The starting design is a 65-residue minibinder that lays its first strand alongside a strand of its target, a chitinase from Perkinsus olseni.

Target sequence: MKECFEAIKELKLVSGFRVEAAALGSIADLNFVDLAPSDPDFITDCYAKRAINNATLAGVKKETIVLGISVSAYPRVQGYSTAILDYHADPKGDGVIKLSGGNIYFNSQKRATDKLLLAERFGLHGIYLWGGFFFFQDLLPWDKRSLFYALARRA

Starting binder sequence: MSKRYIFVPFFLNPETGEVVAIFDPNGKVVELKNYKYALVRYDPDEIPESEEEFLEKVRKVFEER

Co-folded model of the target and the binder:
């Protein structure tokens, strides 16, 4: 029997392409909308706008939405720290690592900041940083290259 | 004007007190079947200056549960 992520009560989560809930945690009456790394476009503003629109069409109030920015990359099961430390990607770049075997797409500081600005313009409650099942990592919060640092300074 | 918040997930092993976060660039894959989960809210104007300061806030959140 496997137990994952049962520390917190029910969490209503609305993904970008459908309204489905997955319990990840609960903070009052907030609705967490995950920009899941299931598609190379997950890092774009268009993807985020579709996710927010789908939630509001499903009756979710914008001011209760917390927009989820993934620290995981697509298509690989790797994270932001791998992109910066191992692949030497530009933290402020467009979130694309070009490889002969196919591109890796990830939320750079630029892409994450774009989402923070989008959340502000749409009047959302906030943003959150989240990884996938294997908890792909951001850099430490005080590291100027981290997603956390960029988001905190930009706000 | 609306204040924006940053939420970060943390996991606590209730038997050992171990805390796992997404901020460990050298982190290892960890099975979390018995860990407790919390979303910690950070004020965007309050960046922790050390691991010790950062983790103290996390521990307080778990203590309040």

The binder's Tyr5 and Phe7 make backbone hydrogen bonds with the target's Ile127 and Leu129, while its loops and helix reach the target's loop around Asp138 to Trp142. Every structure and outcome here is computed, and none has been checked by experiment.

## Candidate 1

What do A38S+S50N+R65Q do to the starting binder?

Prediction: They are tolerated, with no clear gain, so the start stays. The binder's Ala38 and Arg65 had no stable contacts, and Ser50 only grazed the target's Trp142. There may be little to lose here, though the candidate's placement is uncertain.

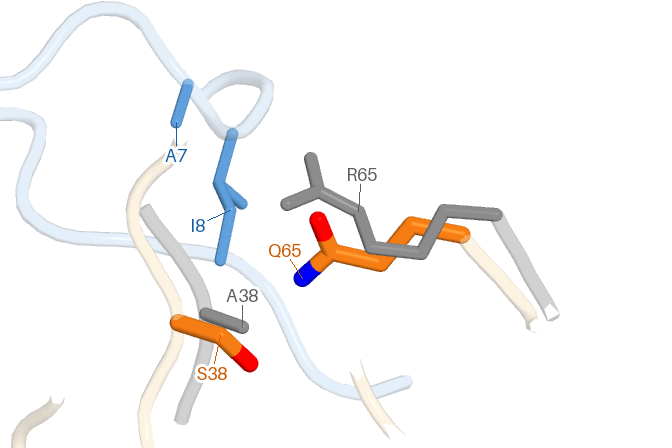
R65Q and A38S, overlaid on the earlier pose near the target's Ala7 and Ile8, with old side chains gray, new ones orange and target residues blue. Dashes in these pictures mark polar contacts in a single prediction; a bond that most other predictions lack is treated as absent in the text.

## Candidate 2

How does Y37S+A38W fare?

Prediction: The pair is damaging. Serine removes the ring that binder Tyr37 rested against target Trp130, while tryptophan adds bulk next door. Either could matter, but the candidate cannot be placed reliably.

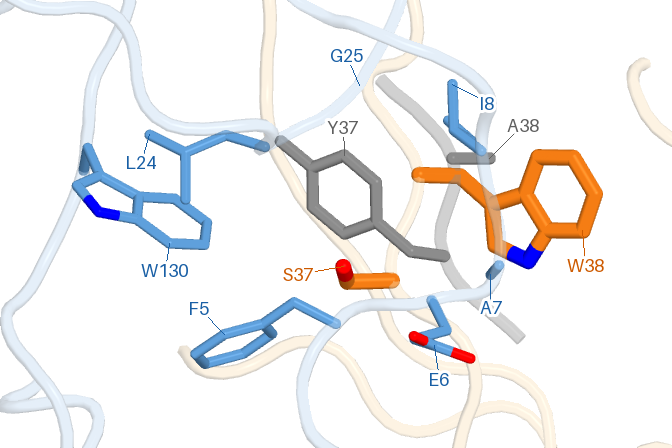
Y37S and A38W, overlaid on the earlier pose near target Ile8, Leu24 and Trp130.

## Candidate 3

What follows from F7L+Y35M?

Prediction: Damage follows, and the pose is uncertain. Binder Tyr35 had no lasting contact, whereas Phe7 nestled among the target's Leu30, Val66, His125 and Tyr128. Leucine may fill that space less well than an aromatic ring.

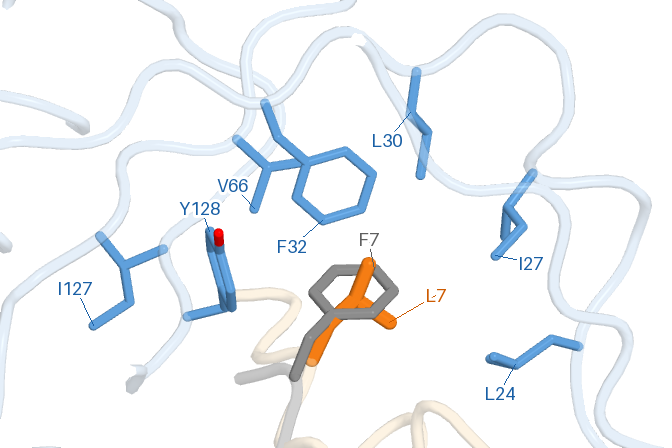
F7L amid target Leu30, Val66 and Tyr128.

## Candidate 4

And F23Y+D24F+N34R?

Prediction: These are damaging, leaving no dependable pose. Binder Phe23 lay against target Asp138, Leu140, Pro141 and Phe148, a largely nonpolar patch that may not suit a hydroxyl. Replacing the binder's Asp24, which brushed target Gln137 and Asp138, or its noncontacting Asn34 could also contribute.

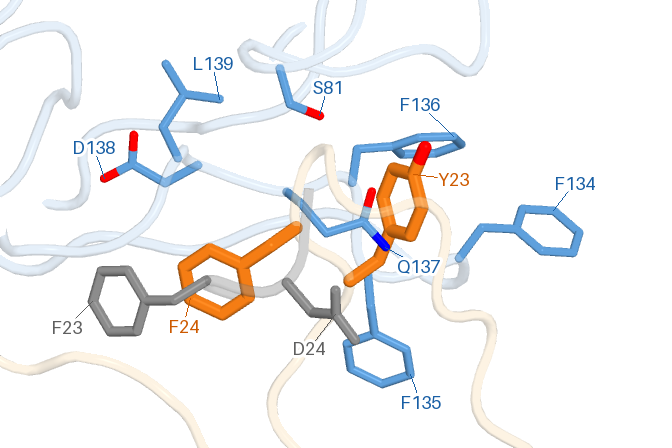
F23Y and D24F, overlaid on the earlier pose near target Gln137, Asp138 and Leu139.

## Candidate 5

How does the binder take R4S+Y35Q+F54L?

Prediction: It tolerates them, without displacing the start. Binder Ser4 still touches target Glu120 but loses arginine's salt bridge and its contact with Leu116. Binder Leu54 keeps the packing on target Pro141 and Trp142, and Gln35 stays clear. Neither the bridge nor the ring at 54 seems essential.

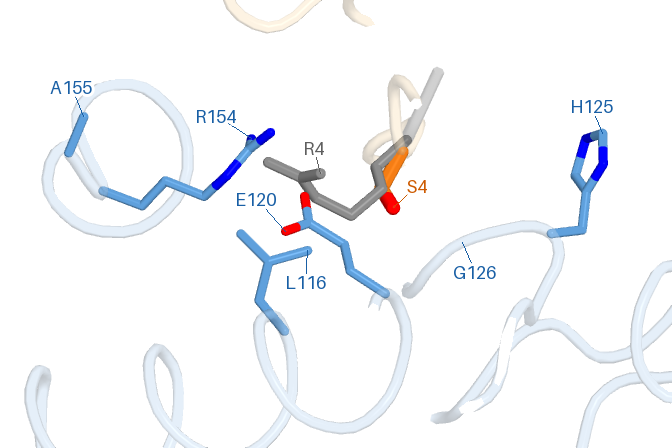
R4S near target Leu116 and Glu120.

## Candidate 6

What about P9M+L39I+P48V?

Prediction: The combination is damaging. The binder's Pro9, Leu39 and Pro48 met target Trp130, Phe32 and Phe148, respectively. The replacements are still nonpolar, so shape or backbone flexibility may be responsible, but no reliable pose shows how.

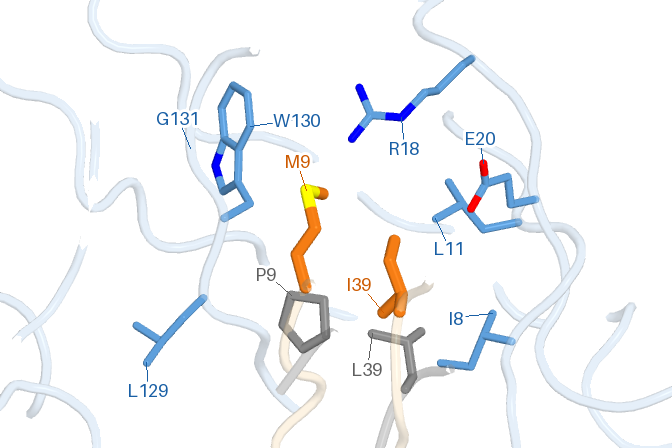
L39I and P9M, with target Ile8, Leu129 and Trp130.

## Candidate 7

Where does F11W+I22R+V29T lead?

Prediction: It proves damaging, with the placement in doubt. The binder's Phe11 leaned on target Trp130, Ile22 on Leu129 and Val29 on Phe134. Added bulk, charge or polarity could each upset these hydrophobic contacts.

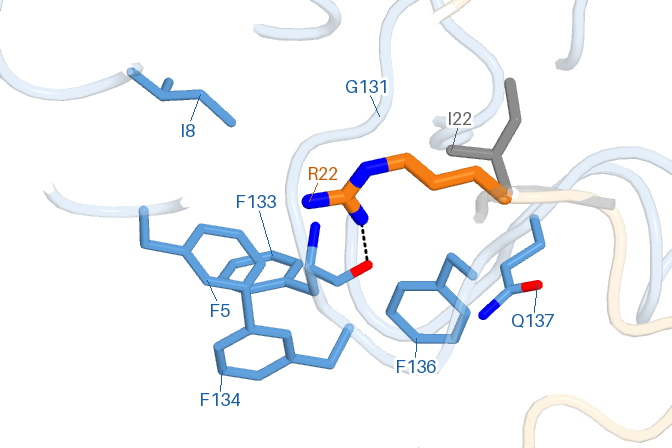
I22R near target Phe133, Phe134 and Gln137.

## Candidate 8

What is the effect of V8I+I22Y+P25V?

Prediction: The effect is damaging, and no trustworthy pose emerges. Binder Val8 touched target Phe148, and Pro25 touched Leu139 and Leu140. Binder Ile22, whose backbone bonded to target Asp138, again becomes larger, which may crowd this spot.

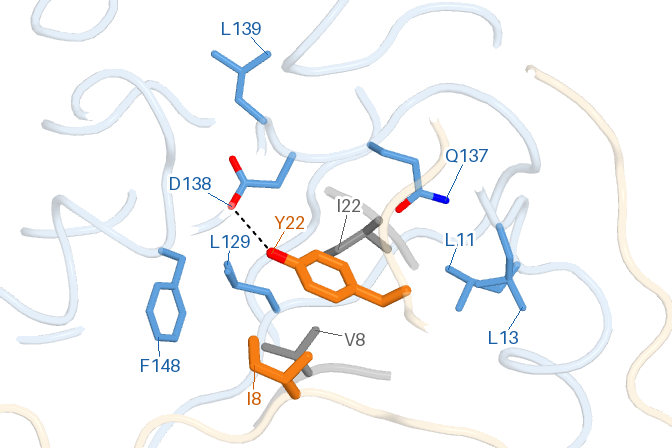
I22Y and V8I near target Leu129, Asp138 and Phe148.

## Candidate 9

How does F11V+R65I compare with the start?

Prediction: It is damaging. Binder Arg65 had no persistent contact, while valine may be too short to reach target Trp130 as Phe11 did. An uncertain pose leaves this unconfirmed.

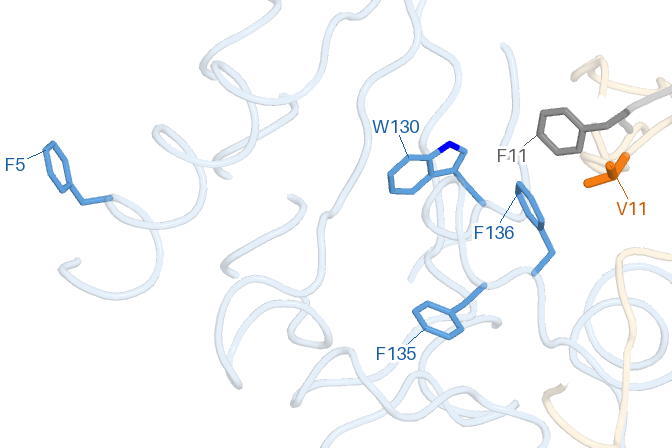
F11V near target Trp130 and Phe135.

## Candidate 10

What happens with E49K+E51R+R65Q?

Prediction: Together they are damaging. Binder Glu51 lay against target Trp142, Glu49 skimmed it, and Arg65 made no regular contact. Reversing two charges might disturb the start of the binder's helix, but the pose is too doubtful to tell.

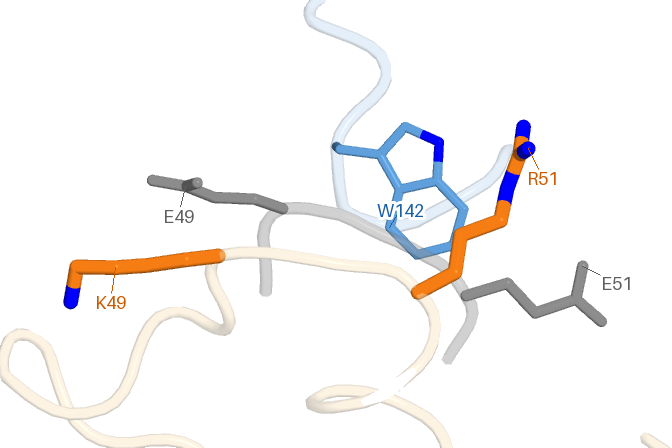
E51R and E49K, overlaid on the earlier pose beside target Trp142.

## Candidate 11

And G27L+S50N?

Prediction: This pair is damaging and cannot be positioned with confidence. The binder's Gly27 and Ser50 only grazed target Gln137 and Trp142, respectively, so the contacts do not explain the result.

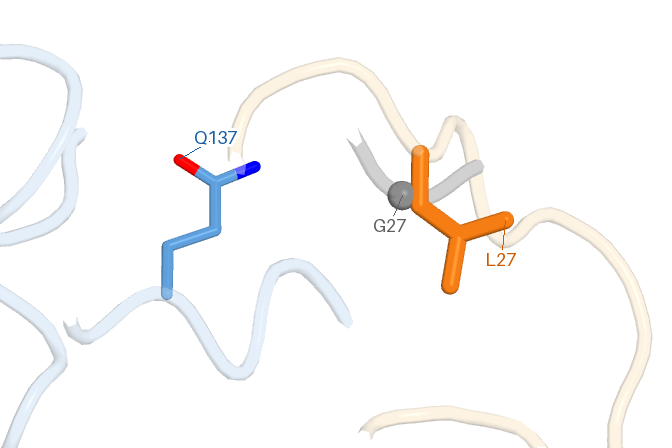
G27L beside target Gln137.

## Candidate 12

What does F7Y+Y37M bring?

Prediction: It is tolerated, and the start remains the best design so far. Binder Tyr7 keeps phenylalanine's contacts and adds a hydrogen bond to target His125. Binder Met37 still meets target Trp130 and also reaches Ile8. The pose shifts, and the extra contacts yield no clear benefit.

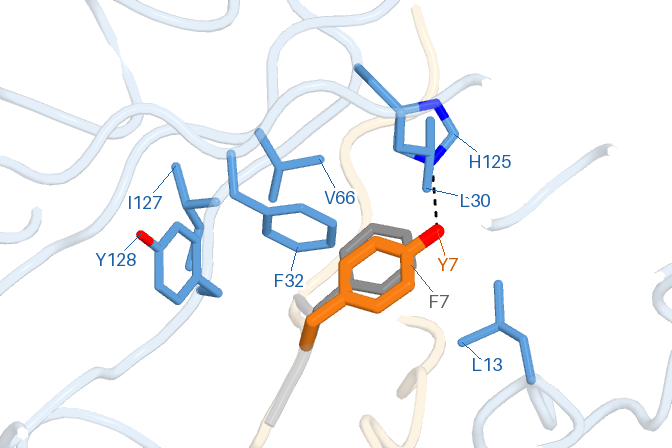
F7Y among target Val66, His125 and Tyr128.

## Candidate 13

How does M1I+G27A+F54M turn out?

Prediction: It is advantageous and becomes the best design so far. Binder Ile1 packs against target Arg154 and Ala155, where methionine had no stable contact. Binder Ala27 still only brushes target Gln137, and Met54 keeps Pro141 but loses Trp142. The binder's Arg4 trades its salt bridge with target Glu120 for a hydrogen bond to the backbone of Leu124. A better-seated N-terminus may help, though no substitution is tested alone.

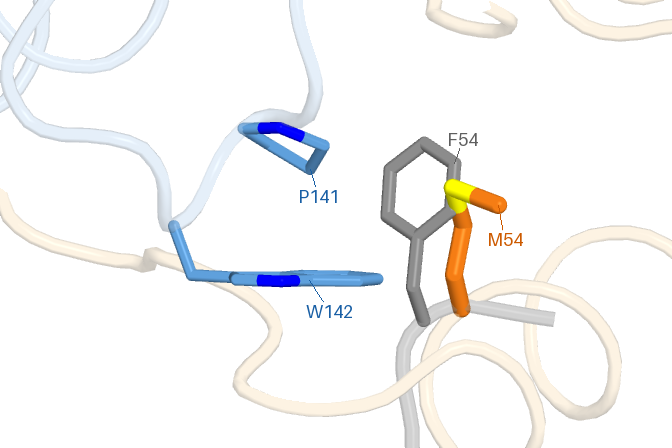
F54M beside target Pro141 and Trp142.

## Candidate 14

On this new background, what do Y5E+I22G+V30I do?

Prediction: They are damaging, with no reliable pose. Glutamate removes the ring that binder Tyr5 set against target His125. Glycine removes the side chain that binder Ile22 placed among target Val71, Leu129, Trp130 and Phe135. Lost packing is a plausible cause, though binder Val30, whose backbone bonded to target Phe134, changes too.

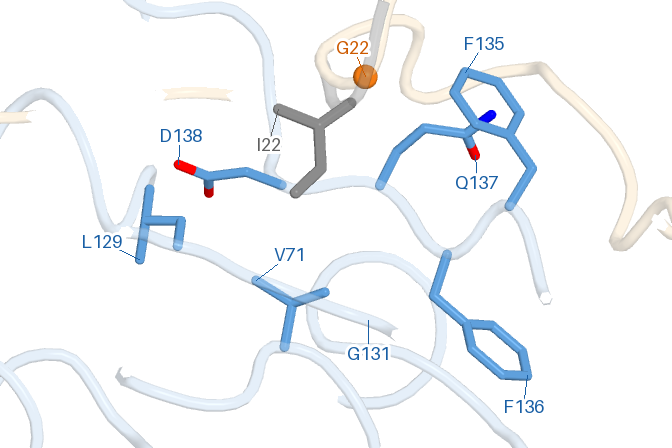
I22G near target Val71, Leu129 and Phe135.

## Candidate 15

What comes of A21S+D24T?

Prediction: The pair is strongly advantageous and is carried forward. Binder Ala21 had grazed target Phe135 and Gln137, and Asp24 had a backbone hydrogen bond with Gln137, yet neither replacement holds a steady contact here. Elsewhere, the binder's Ile22 gains packing on target Asp138, Met54 regains Trp142 and Arg4 recovers its salt bridge, while a few other contacts disappear. The binder's loop may settle better, but the contacts alone do not explain so large a gain.

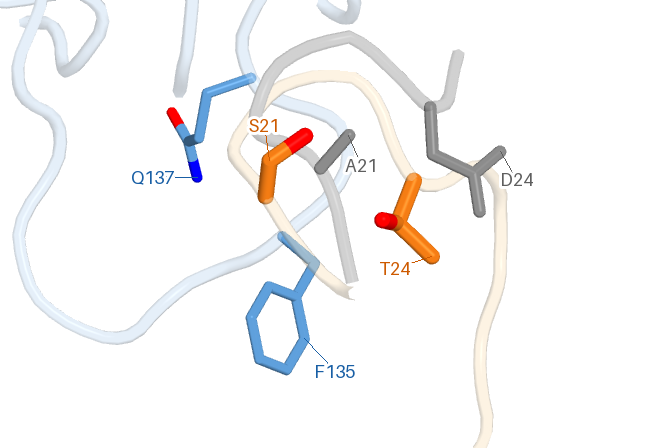
D24T and A21S near target Phe135 and Gln137.

## Candidate 16

What does adding R4A+F7Y+A27L do?

Prediction: This set is advantageous and gives the new best design so far. Binder Ala4 gives up the salt bridge but makes backbone hydrogen bonds with target Glu120 and Arg154, perhaps because a small residue can sit closer. Binder Tyr7 hydrogen-bonds to target His125 and keeps Tyr128, while losing Leu24 and Val66.

Binder Leu27 lightly touches target Phe134, Phe135 and Gln137, where alanine had no lasting contact. Leu27 also appeared in a damaging pair and Tyr7 in a tolerated one, so their value may depend on context.

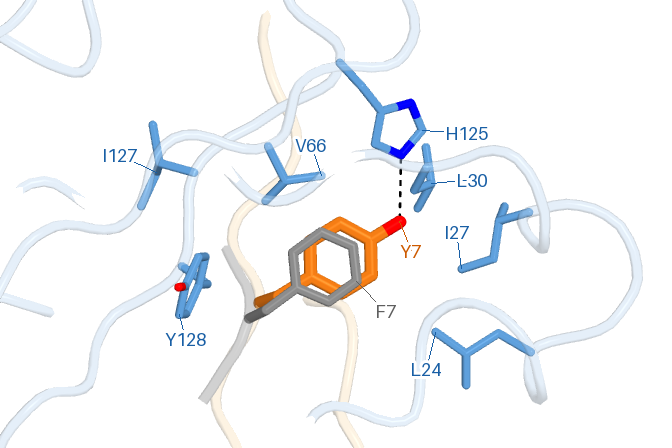
F7Y with target Val66, His125 and Tyr128.

## Candidate 17

How does N26I+Y37Q+P48L fare?

Prediction: It is severely damaging and is not kept. Binder Gln37 only skims target Phe17, against which Tyr37 had packed. Binder Leu48 preserves the contacts with target Pro141 and Phe148, but nearby Asp45 loses its backbone bond to Ala152 and Ile47 leaves Phe148. Binder Ile26 remains marginal. Lost hydrophobic bulk at 37 and a loosened loop around 48 are both plausible causes.

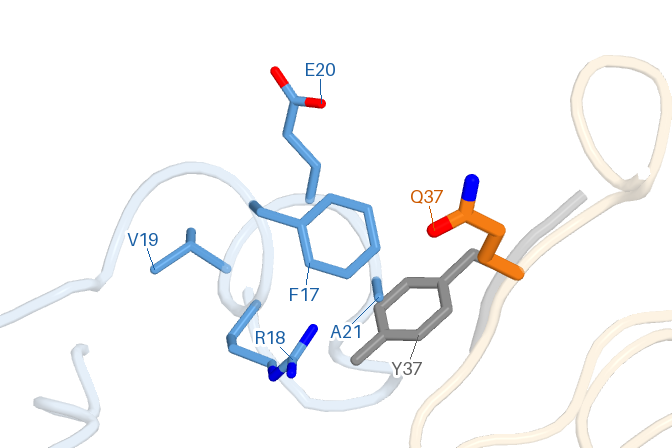
Y37Q near target Phe17 and Arg18.

## What the target favors

Candidate 16 is the best overall, predicted with a confident interface and far ahead of the start. It carries M1I+R4A+F7Y+A21S+D24T+G27L+F54M.

Final binder sequence: ISKAYIYVPFFLNPETGEVVSIFTPNLKVVELKNYKYALVRYDPDEIPESEEEMLEKVRKVFEER

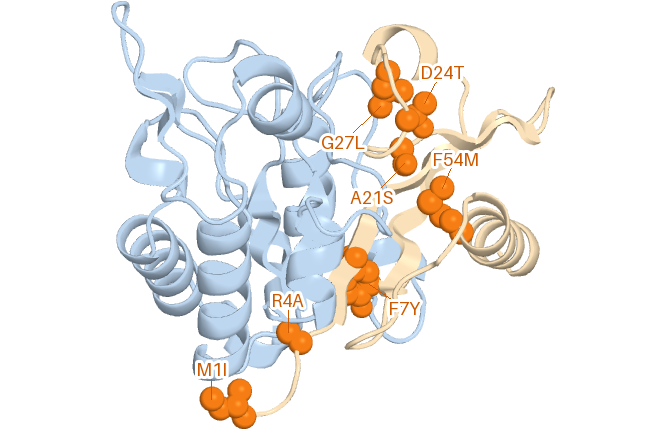
The final complex, with the target pale blue, the binder pale orange and side chains that differ from the start as orange spheres.

The predictions favor strand pairing between binder positions 5 and 7 and target His125, Ile127 and Leu129, with an aromatic ring at 7. Hydrophobic packing surrounds this pairing: binder Pro9 and Phe11 meet target Trp130, Ile22 meets Val71 and Leu129, and Val8, Phe23, Tyr42, Ile47 and Pro48 gather around Phe148. Binder position 37 seems to suit a large, mostly nonpolar side chain, while 54 accepts phenylalanine, leucine or methionine. Position 4 can be small and uncharged.

The largest predicted gain comes with the small polar pair Ser21 and Thr24 in the binder's loop, and in the final model Thr24 has a backbone hydrogen bond with target Gln137. The predictions disfavor designs that replace the binder's Phe11, Ile22 or Pro48, or put leucine at 7 or serine or glutamine at 37. Those changes always came with others, so each warning is provisional.